An aspartate sits in a loop just past a helix near the target's N-terminus, offering a binder both a charged side chain and backbone atoms for hydrogen bonding. The target is a DUF985 domain-containing protein from Actinomycetota, and the binder is a 70-residue minibinder. Every structure and binding outcome described here comes from computational prediction, not measurement.

Target sequence: MNKDELIAKLDLQPLEGEGGLYSAIYRDELSNAIYFMVVSPDFSAWHRLPQAELWLHLSGDPLLLHTIENGQLVSNQLDQEGKTLSYQVPANTWMAAESLGSYSLLSCFLAPAFSTMELIGKDELISQFPNIANLPELFHE

Starting binder: MTDYSKMTLPELKAEQKRLRQRQAERKAAIRARGAKDLQGGADLTPEEKREFYEIEHAIILVRNEILRRE

Structure prediction before any mutation:
């Protein structure tokens, strides 16, 4: 299936604030999962969740997942042909993501289930991490 | 609750559209009372959260039933 067929089949909708397209796979009292698609030139803007979040690459182009862990920028490429299919972002960790092509489709899993999400602006993130060179400029606003 | 396995495909597609419209109306009402959009459900009352997730659960069930038939 191509990008447009996936968007229709999975009933993907805009994810407000963060960016990208999503639809719920399931949600219960313990956990939840979504389909998540990043379509260039859109991206998943810098944000943070109280939960650890598993990113699992499903199809499409490679996804570059950026995190700030222990004060350092960490970037992981998720795809179907490389060394890394998935990455679990630790709880309370700033993260952002971009497709390295036309689109990337993932599943994102949270346990406990989604509660809240915190977006951050460019000036505030740079202020918190002034020593990170070349911070990806993945901000909506 | 609703047994979507007993609906026809046209009825399921109409229900999908109705549920998405209902979801959009609830989001608009929440924003109109001044709730901020920064954190998804951060400013929702317990009743608003329950209603939002009930609509989302129905959307999941309808989508899955449509996928089984196509």
């Amino acid at each position: 299936m191509n990008k447009d067929e996936l968007i229709a089949k999975l009933d993907l909708q805009p994810l407000e604030g963060e960016g990208g397209l999503y639809s719920a796979i399931y949600r219960d009292e313990l956990s939840n999962a979504i389909y998540f698609m990043v379509v260039s030139p859109d991206f998943s803007a810098w944000h943070r969740l109280p939960q650890a979040e598993l990113w699992l690459h499903l199809s499409g182009d490679p996804l570059l997942l950026h995190t700030i862990e222990n004060g350092q920028l960490v970037s992981n490429q998720l795809d179907q042909e490389g060394k890394t299919l998935s990455y679990q972002v630790p709880a309370n960790t700033w993260m952002a993501a971009e497709s390295l092509g036309s689109y990337s489709l993932l599943s994102c899993f949270l346990a406990p289930a989604f509660s809240t999400m915190e977006l951050i602006g460019k000036d505030e993130l740079i202020s918190q991490f002034p020593n990170i060179a070349n911070l990806p400029e993945l901000f909506h606003e | 609750m609703t047994d979507y396995s007993k609906m026809t495909l046209p009825e399921l597609k109409a229900e999908q559209k109705r549920l998405r419209q209902r979801q959009a109306e609830r989001k608009a009402a929440i924003r109109a009372r001044g709730a901020k959009d920064l954190q998804g459900g951060a400013d929702l009352t317990p009743e608003e959260k329950r209603e939002f997730y009930e609509i989302e659960h129905a959307i999941i069930l309808v989508r899955n039933e449509i996928l089984r038939r196509e």

The binder's first helix meets that aspartate, target D11, while its second lies across the strand around target A24. Each mutant is made from and compared with the reference, the best design so far. Residues belong to the binder unless marked as the target's.

The first mutant, Q16Y, replaces a first-helix glutamine that rests against target D11. The result is a large predicted loss, and no reliable binding pose emerges. The aromatic ring may be too bulky for the space beside the aspartate.

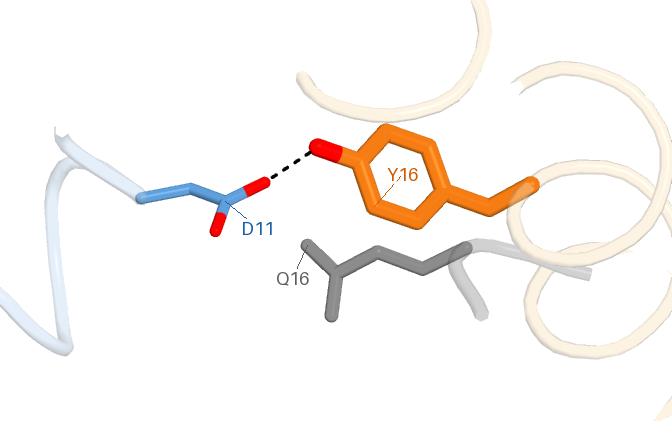
Q16Y beside target D11, with the old side chain in gray, the new one in orange and target residues in blue. Each close-up shows one of several predicted models, with close polar atoms joined by dashes; the discussion ignores those that don't recur across predictions.

In R20Y+D37N+L67I, the original arginine forms a salt bridge and a backbone hydrogen bond with target D11 and touches target Q13. Loop residue D37 has no steady partner, and L67 lies against target K9. Together the changes give a predicted loss. The complex cannot be modelled with confidence; removing the arginine's polar contacts is a plausible cause, but it is not isolated.

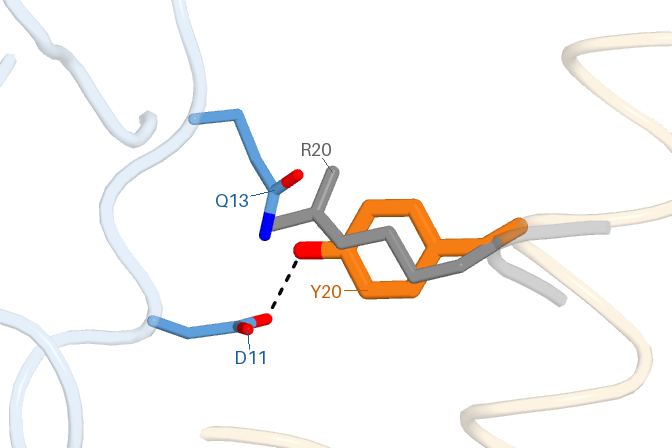
R20Y with target D11 and Q13.

M7L+Q39A+I60A alters a methionine with no steady contact, a loop glutamine that grazes target F114 and S115, and an isoleucine resting on target A24. Predicted binding is essentially unchanged, so the starting design remains the reference. A39 meets target E16, and A60 still reaches target A24. New hydrogen bonds join G40 to target M117 and E56 to target Y22, while Y53 loses its bond to target R27 and E56 leaves target A24. These exchanges may cancel out.

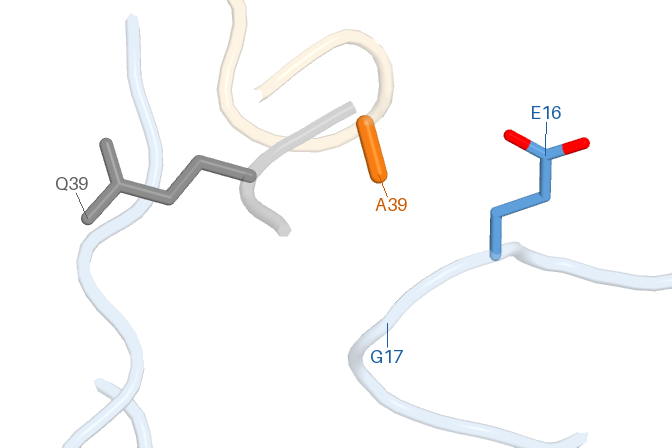
Q39A near target E16 and G17, with the old binder laid onto the new pose.

R20D+D37S+I60S replaces the arginine paired with target D11, the unengaged loop aspartate and the isoleucine on target A24. A large predicted loss follows, with no dependable pose. An aspartate at position 20 could repel target D11, and serine offers little nonpolar surface to the strand, so either might contribute.

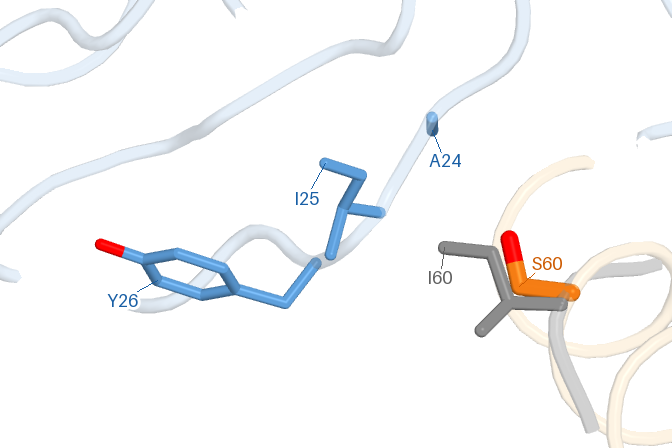
I60S by target A24, I25 and Y26, with the mutant laid onto the earlier pose.

L38M+G41I+E70D changes two loop residues that lack steady contacts, along with the terminal glutamate, which pairs with target K9. This mutant brings a predicted gain and becomes the reference. M38 brushes target E16, I41 brushes target F114, and D70 keeps the salt bridge. Such light contacts explain little. Replacing glycine may restrain the loop, but no single change can take the credit.

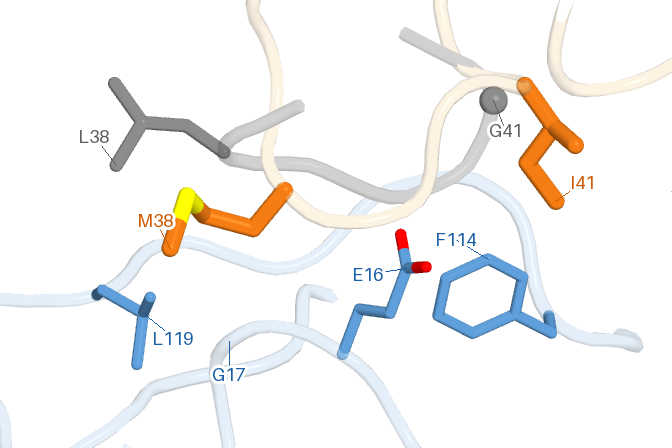
L38M and G41I with target E16, G17, F114 and L119.

Q39F acts on the same loop, where the glutamine now hydrogen-bonds to the backbone of target E16 and leans on target M117. The outcome is a predicted gain, and F39 is carried forward. Its ring lies against target E16, G17, M117 and L119, spanning two target loops. Covering the nonpolar methionine and leucine probably more than repays the lost hydrogen bond.

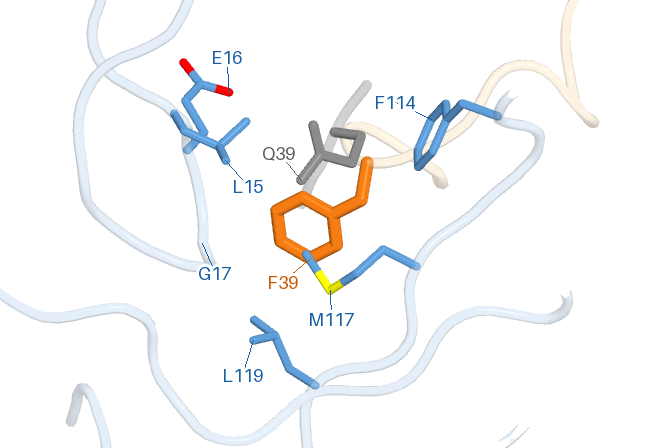
Q39F among target L15, E16, G17, F114, M117 and L119.

I59M exchanges a second-helix isoleucine that only skims target D11. The prediction shows neither gain nor loss, and the change is not kept. Methionine skims the same residue, although R20 loses its hydrogen bond to the target backbone there. Position 59 appears peripheral enough to accept either side chain.

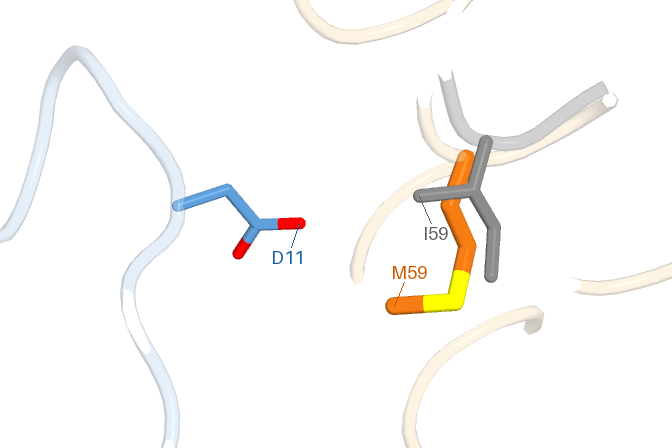
I59M next to target D11.

In G40N+I41Y+E56L, the glycine lies lightly along target F114, S115 and T116. I41 now rests on target S115 and shares a backbone hydrogen bond with it, while E56 touches target A24. The predicted loss is large, and the binder has no well-defined placement. Glycine permits backbone shapes that most residues disfavor, so the loop changes may disturb the pairing, though E56L could also matter.

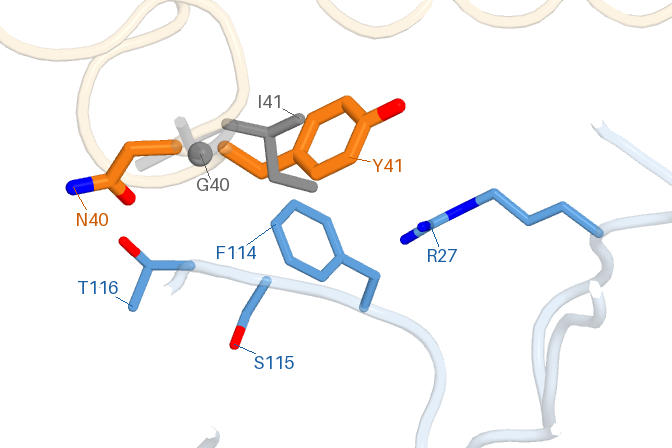
G40N and I41Y near target R27, F114, S115 and T116, with the mutant laid onto the earlier pose.

F39L+I60V+R63G trims three side chains. F39 spans the two target loops, and I60 covers target A24 and I25. R63 lies against target L10 and D11 while hydrogen-bonding to target S23 and the backbone of target A24. The combination produces a predicted loss. L39 keeps its neighbors except target G17, and V60 keeps its own, but G63 makes no steady contact. The missing arginine is the likeliest cause, and glycine may also weaken the helix.

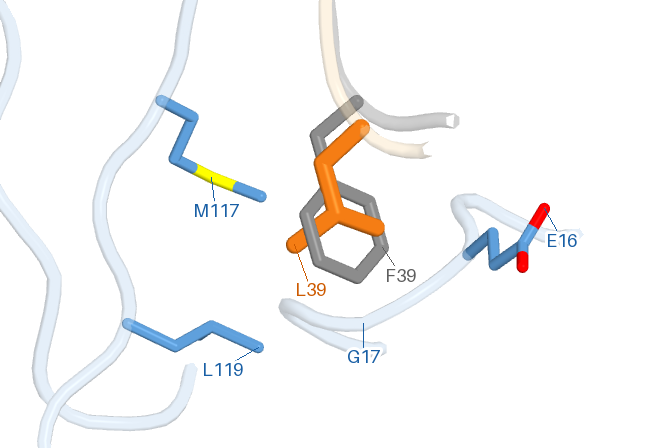
F39L with target E16, G17, M117 and L119.

R31I+I41L+R63Q alters that same arginine, the isoleucine on target S115, and first-helix R31, which forms a salt bridge with target E16. Here too there is a predicted loss. I31 has no steady partner, whereas L41 retains the backbone bond and touches target F114. Q63 contacts target L10 and bonds to the backbone of target K9, leaving the strand. Losing either arginine's polar contacts could account for the result.

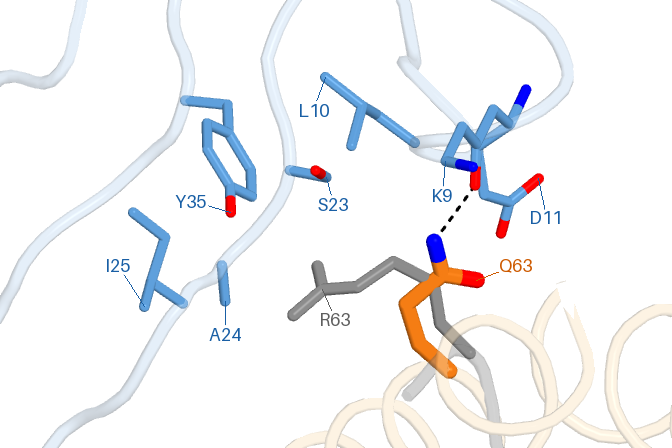
R63Q with target K9, L10, D11, S23 and A24.

D37T replaces a loop aspartate that, in the current reference, hydrogen-bonds to target T116. On its own it gives a predicted loss. Threonine makes no lasting contact, which suggests that its hydroxyl cannot stand in for the carboxylate. A position idle in the starting design can thus acquire a role as its neighbors change.

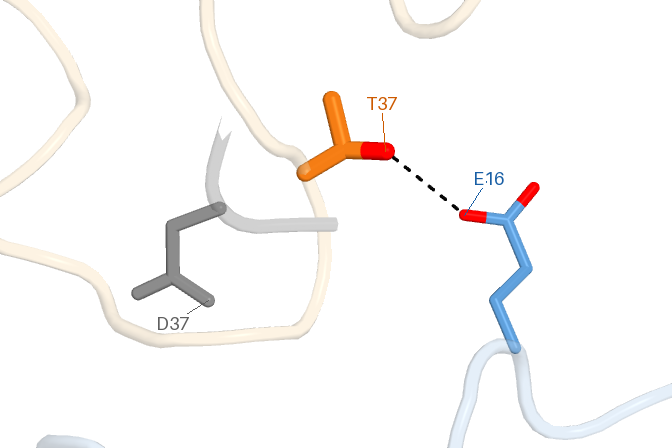
D37T near target E16, with the old binder laid onto the new pose.

Y53W+I60M+L67D runs along the second helix, where Y53 touches and hydrogen-bonds to target R27, I60 covers target A24 and I25, and L67 meets target K9. The mutant suffers a large predicted loss. Without a trustworthy pose the cause is uncertain, but the tyrosine's hydroxyl and the leucine's nonpolar surface both disappear from the binding face.

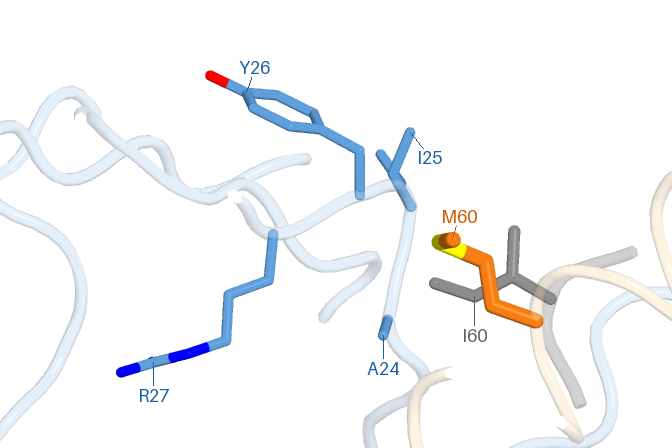
I60M beside target A24, I25, Y26 and R27.

R31I+D37S+I60M changes the residues that engage target E16, target T116, and target A24 and I25, respectively. The predicted loss is again large. Neither I31 nor S37 holds a contact, M60 retains only target I25, and R20 loses its bond to the backbone of target D11. Weakening several separate attachment points probably adds up.

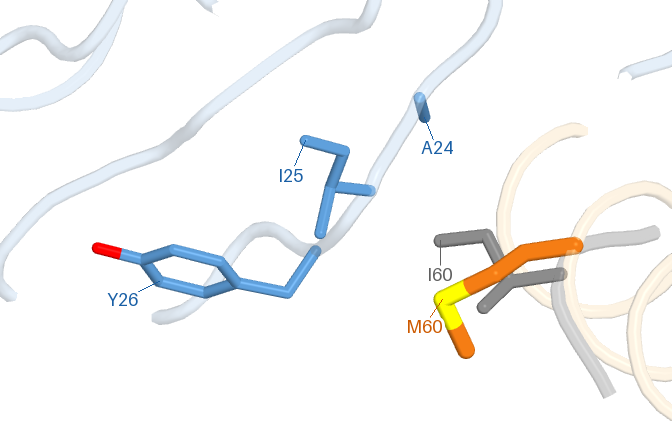
I60M with target A24, I25 and Y26.

R20K swaps one positive side chain for another where arginine pairs with target D11, bonds to its backbone and touches target Q13. A large predicted loss results. Lysine keeps the salt bridge but neither of the other interactions. Farther away, D37 releases target T116, and F39 loses target E16 and M117. Charge alone seems insufficient here, and this residue may help set how the whole binder sits.

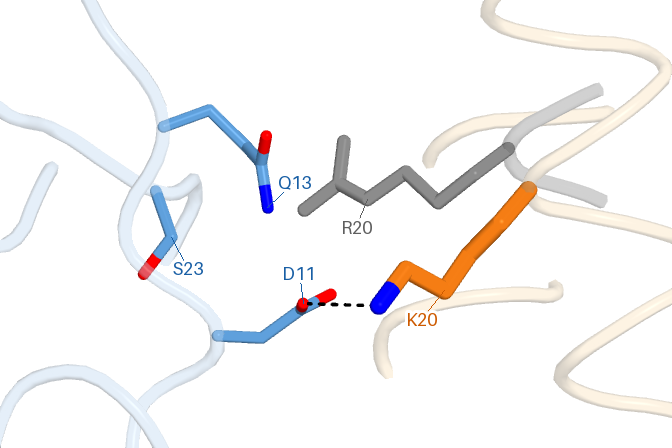
R20K with target D11, Q13 and S23.

Q16S shortens the glutamine lying against target D11. The change registers as a predicted loss. Serine hardly reaches the aspartate, and I60 loses contact with target I25. Taken with Q16Y, this suggests that position 16 suits a side chain long enough to reach yet slender enough to fit.

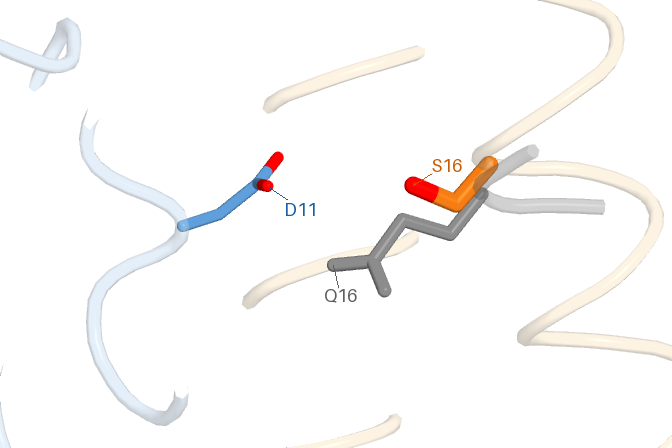
Q16S beside target D11.

F39E puts a carboxylate in place of the ring that contacts target E16, G17, M117 and L119. It causes a large predicted loss and leaves the pose unresolved. A negative charge is probably ill suited to a partly nonpolar patch bordered by a target glutamate.

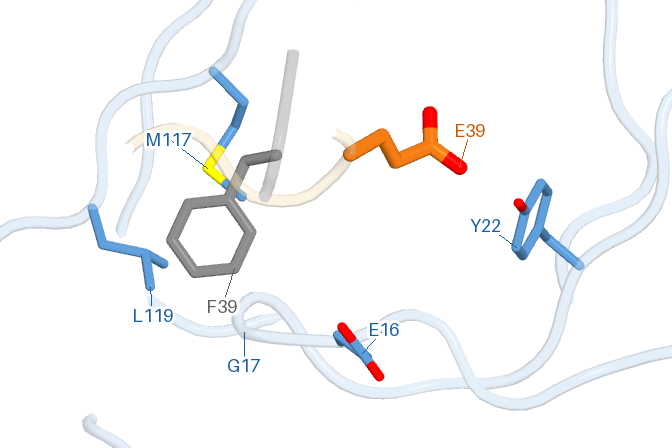
F39E near target E16, G17, Y22, M117 and L119, with the mutant laid onto the earlier pose.

G40E+Y53M+I60F replaces the glycine skirting target F114 to T116, the tyrosine on target R27, and the isoleucine over target A24 and I25. The outcome is a large predicted loss, with no convincing arrangement of the complex. Crowding at position 40 or 60 and removal of the tyrosine are all possible causes that this mutant cannot separate.

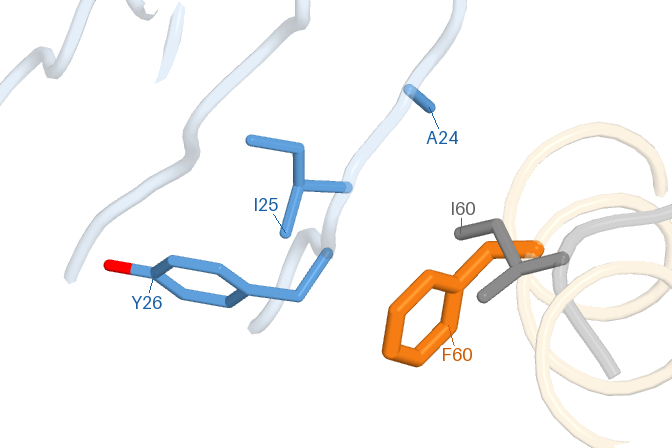
I60F with target A24, I25 and Y26.

Q16L+F39E+D70Q alters the glutamine on target D11, the ring between the target loops, and the aspartate paired with target K9. It yields a large predicted loss. The binder shifts: E39 forms a salt bridge with target R27, touches target F114 and pairs its backbone with target S115, while L16 and Q70 lack steady partners. M38 gains target M117 and Y53 gains target D28 and E29, but R20 and R31 lose contacts. The new interactions apparently cannot replace those given up.

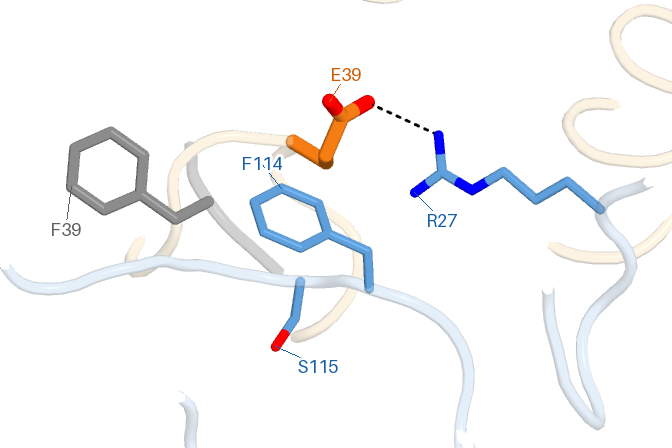
F39E near target R27, F114 and S115, with the old binder laid onto the new pose.

R20H places histidine where arginine makes its salt bridge and backbone hydrogen bond with target D11 and touches target Q13. This is a predicted gain, and the mutant becomes the reference. H20 hydrogen-bonds to target D11 and lies against both target D11 and Q13, with no salt bridge. Since lysine keeps the salt bridge and fares poorly, hydrogen bonding and contact with target Q13 seem to matter more than charge. Histidine's advantage over arginine may come from having fewer rotatable bonds to immobilize.

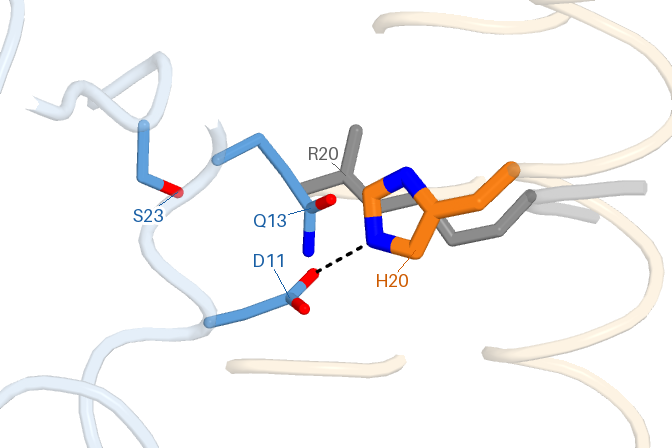
R20H with target D11, Q13 and S23.

The best design overall carries R20H+L38M+Q39F+G41I+E70D. It shows a large predicted gain over the start, and its interface is modelled with confidence.

Final binder: MTDYSKMTLPELKAEQKRLHQRQAERKAAIRARGAKDMFGIADLTPEEKREFYEIEHAIILVRNEILRRD

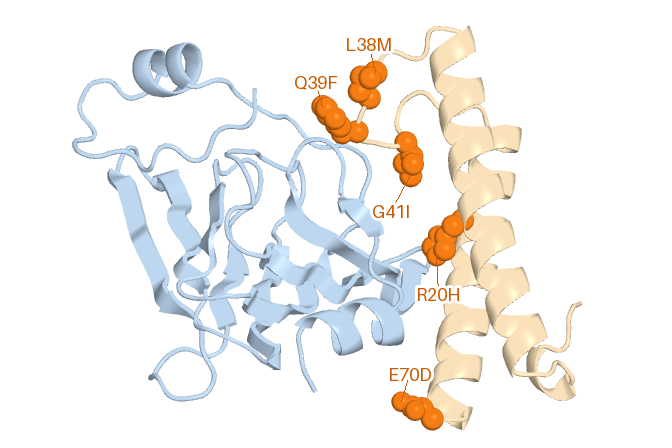
The final complex, with the target in pale blue, the binder in pale orange and side chains that differ from the start as orange spheres.

Against this target, the predictions favor a binder that holds three areas together. Around target D11 and Q13, they favor glutamine at position 16 and a flat, hydrogen-bonding group at position 20, with histidine ahead of arginine and lysine well behind.

At the target loops bearing E16 and M117, they favor a nonpolar ring at position 39 and an aspartate at 37 to bond with target T116. The best design also keeps G40, pairs the backbone of I41 with target S115, and sets R31 against target E16, although these positions are tested only in combination.

Along the target's strand and neighboring helix, the evidence likewise comes from combined changes. It supports tyrosine at 53 against target R27, a modest nonpolar side chain at 60, arginine at 63 to bond with target S23 and A24, and leucine at 67 with an acid at 70 beside target K9. The predictions argue most directly against glutamate at 39, lysine at 20, threonine at 37, and either a bulky ring or a very short side chain at 16.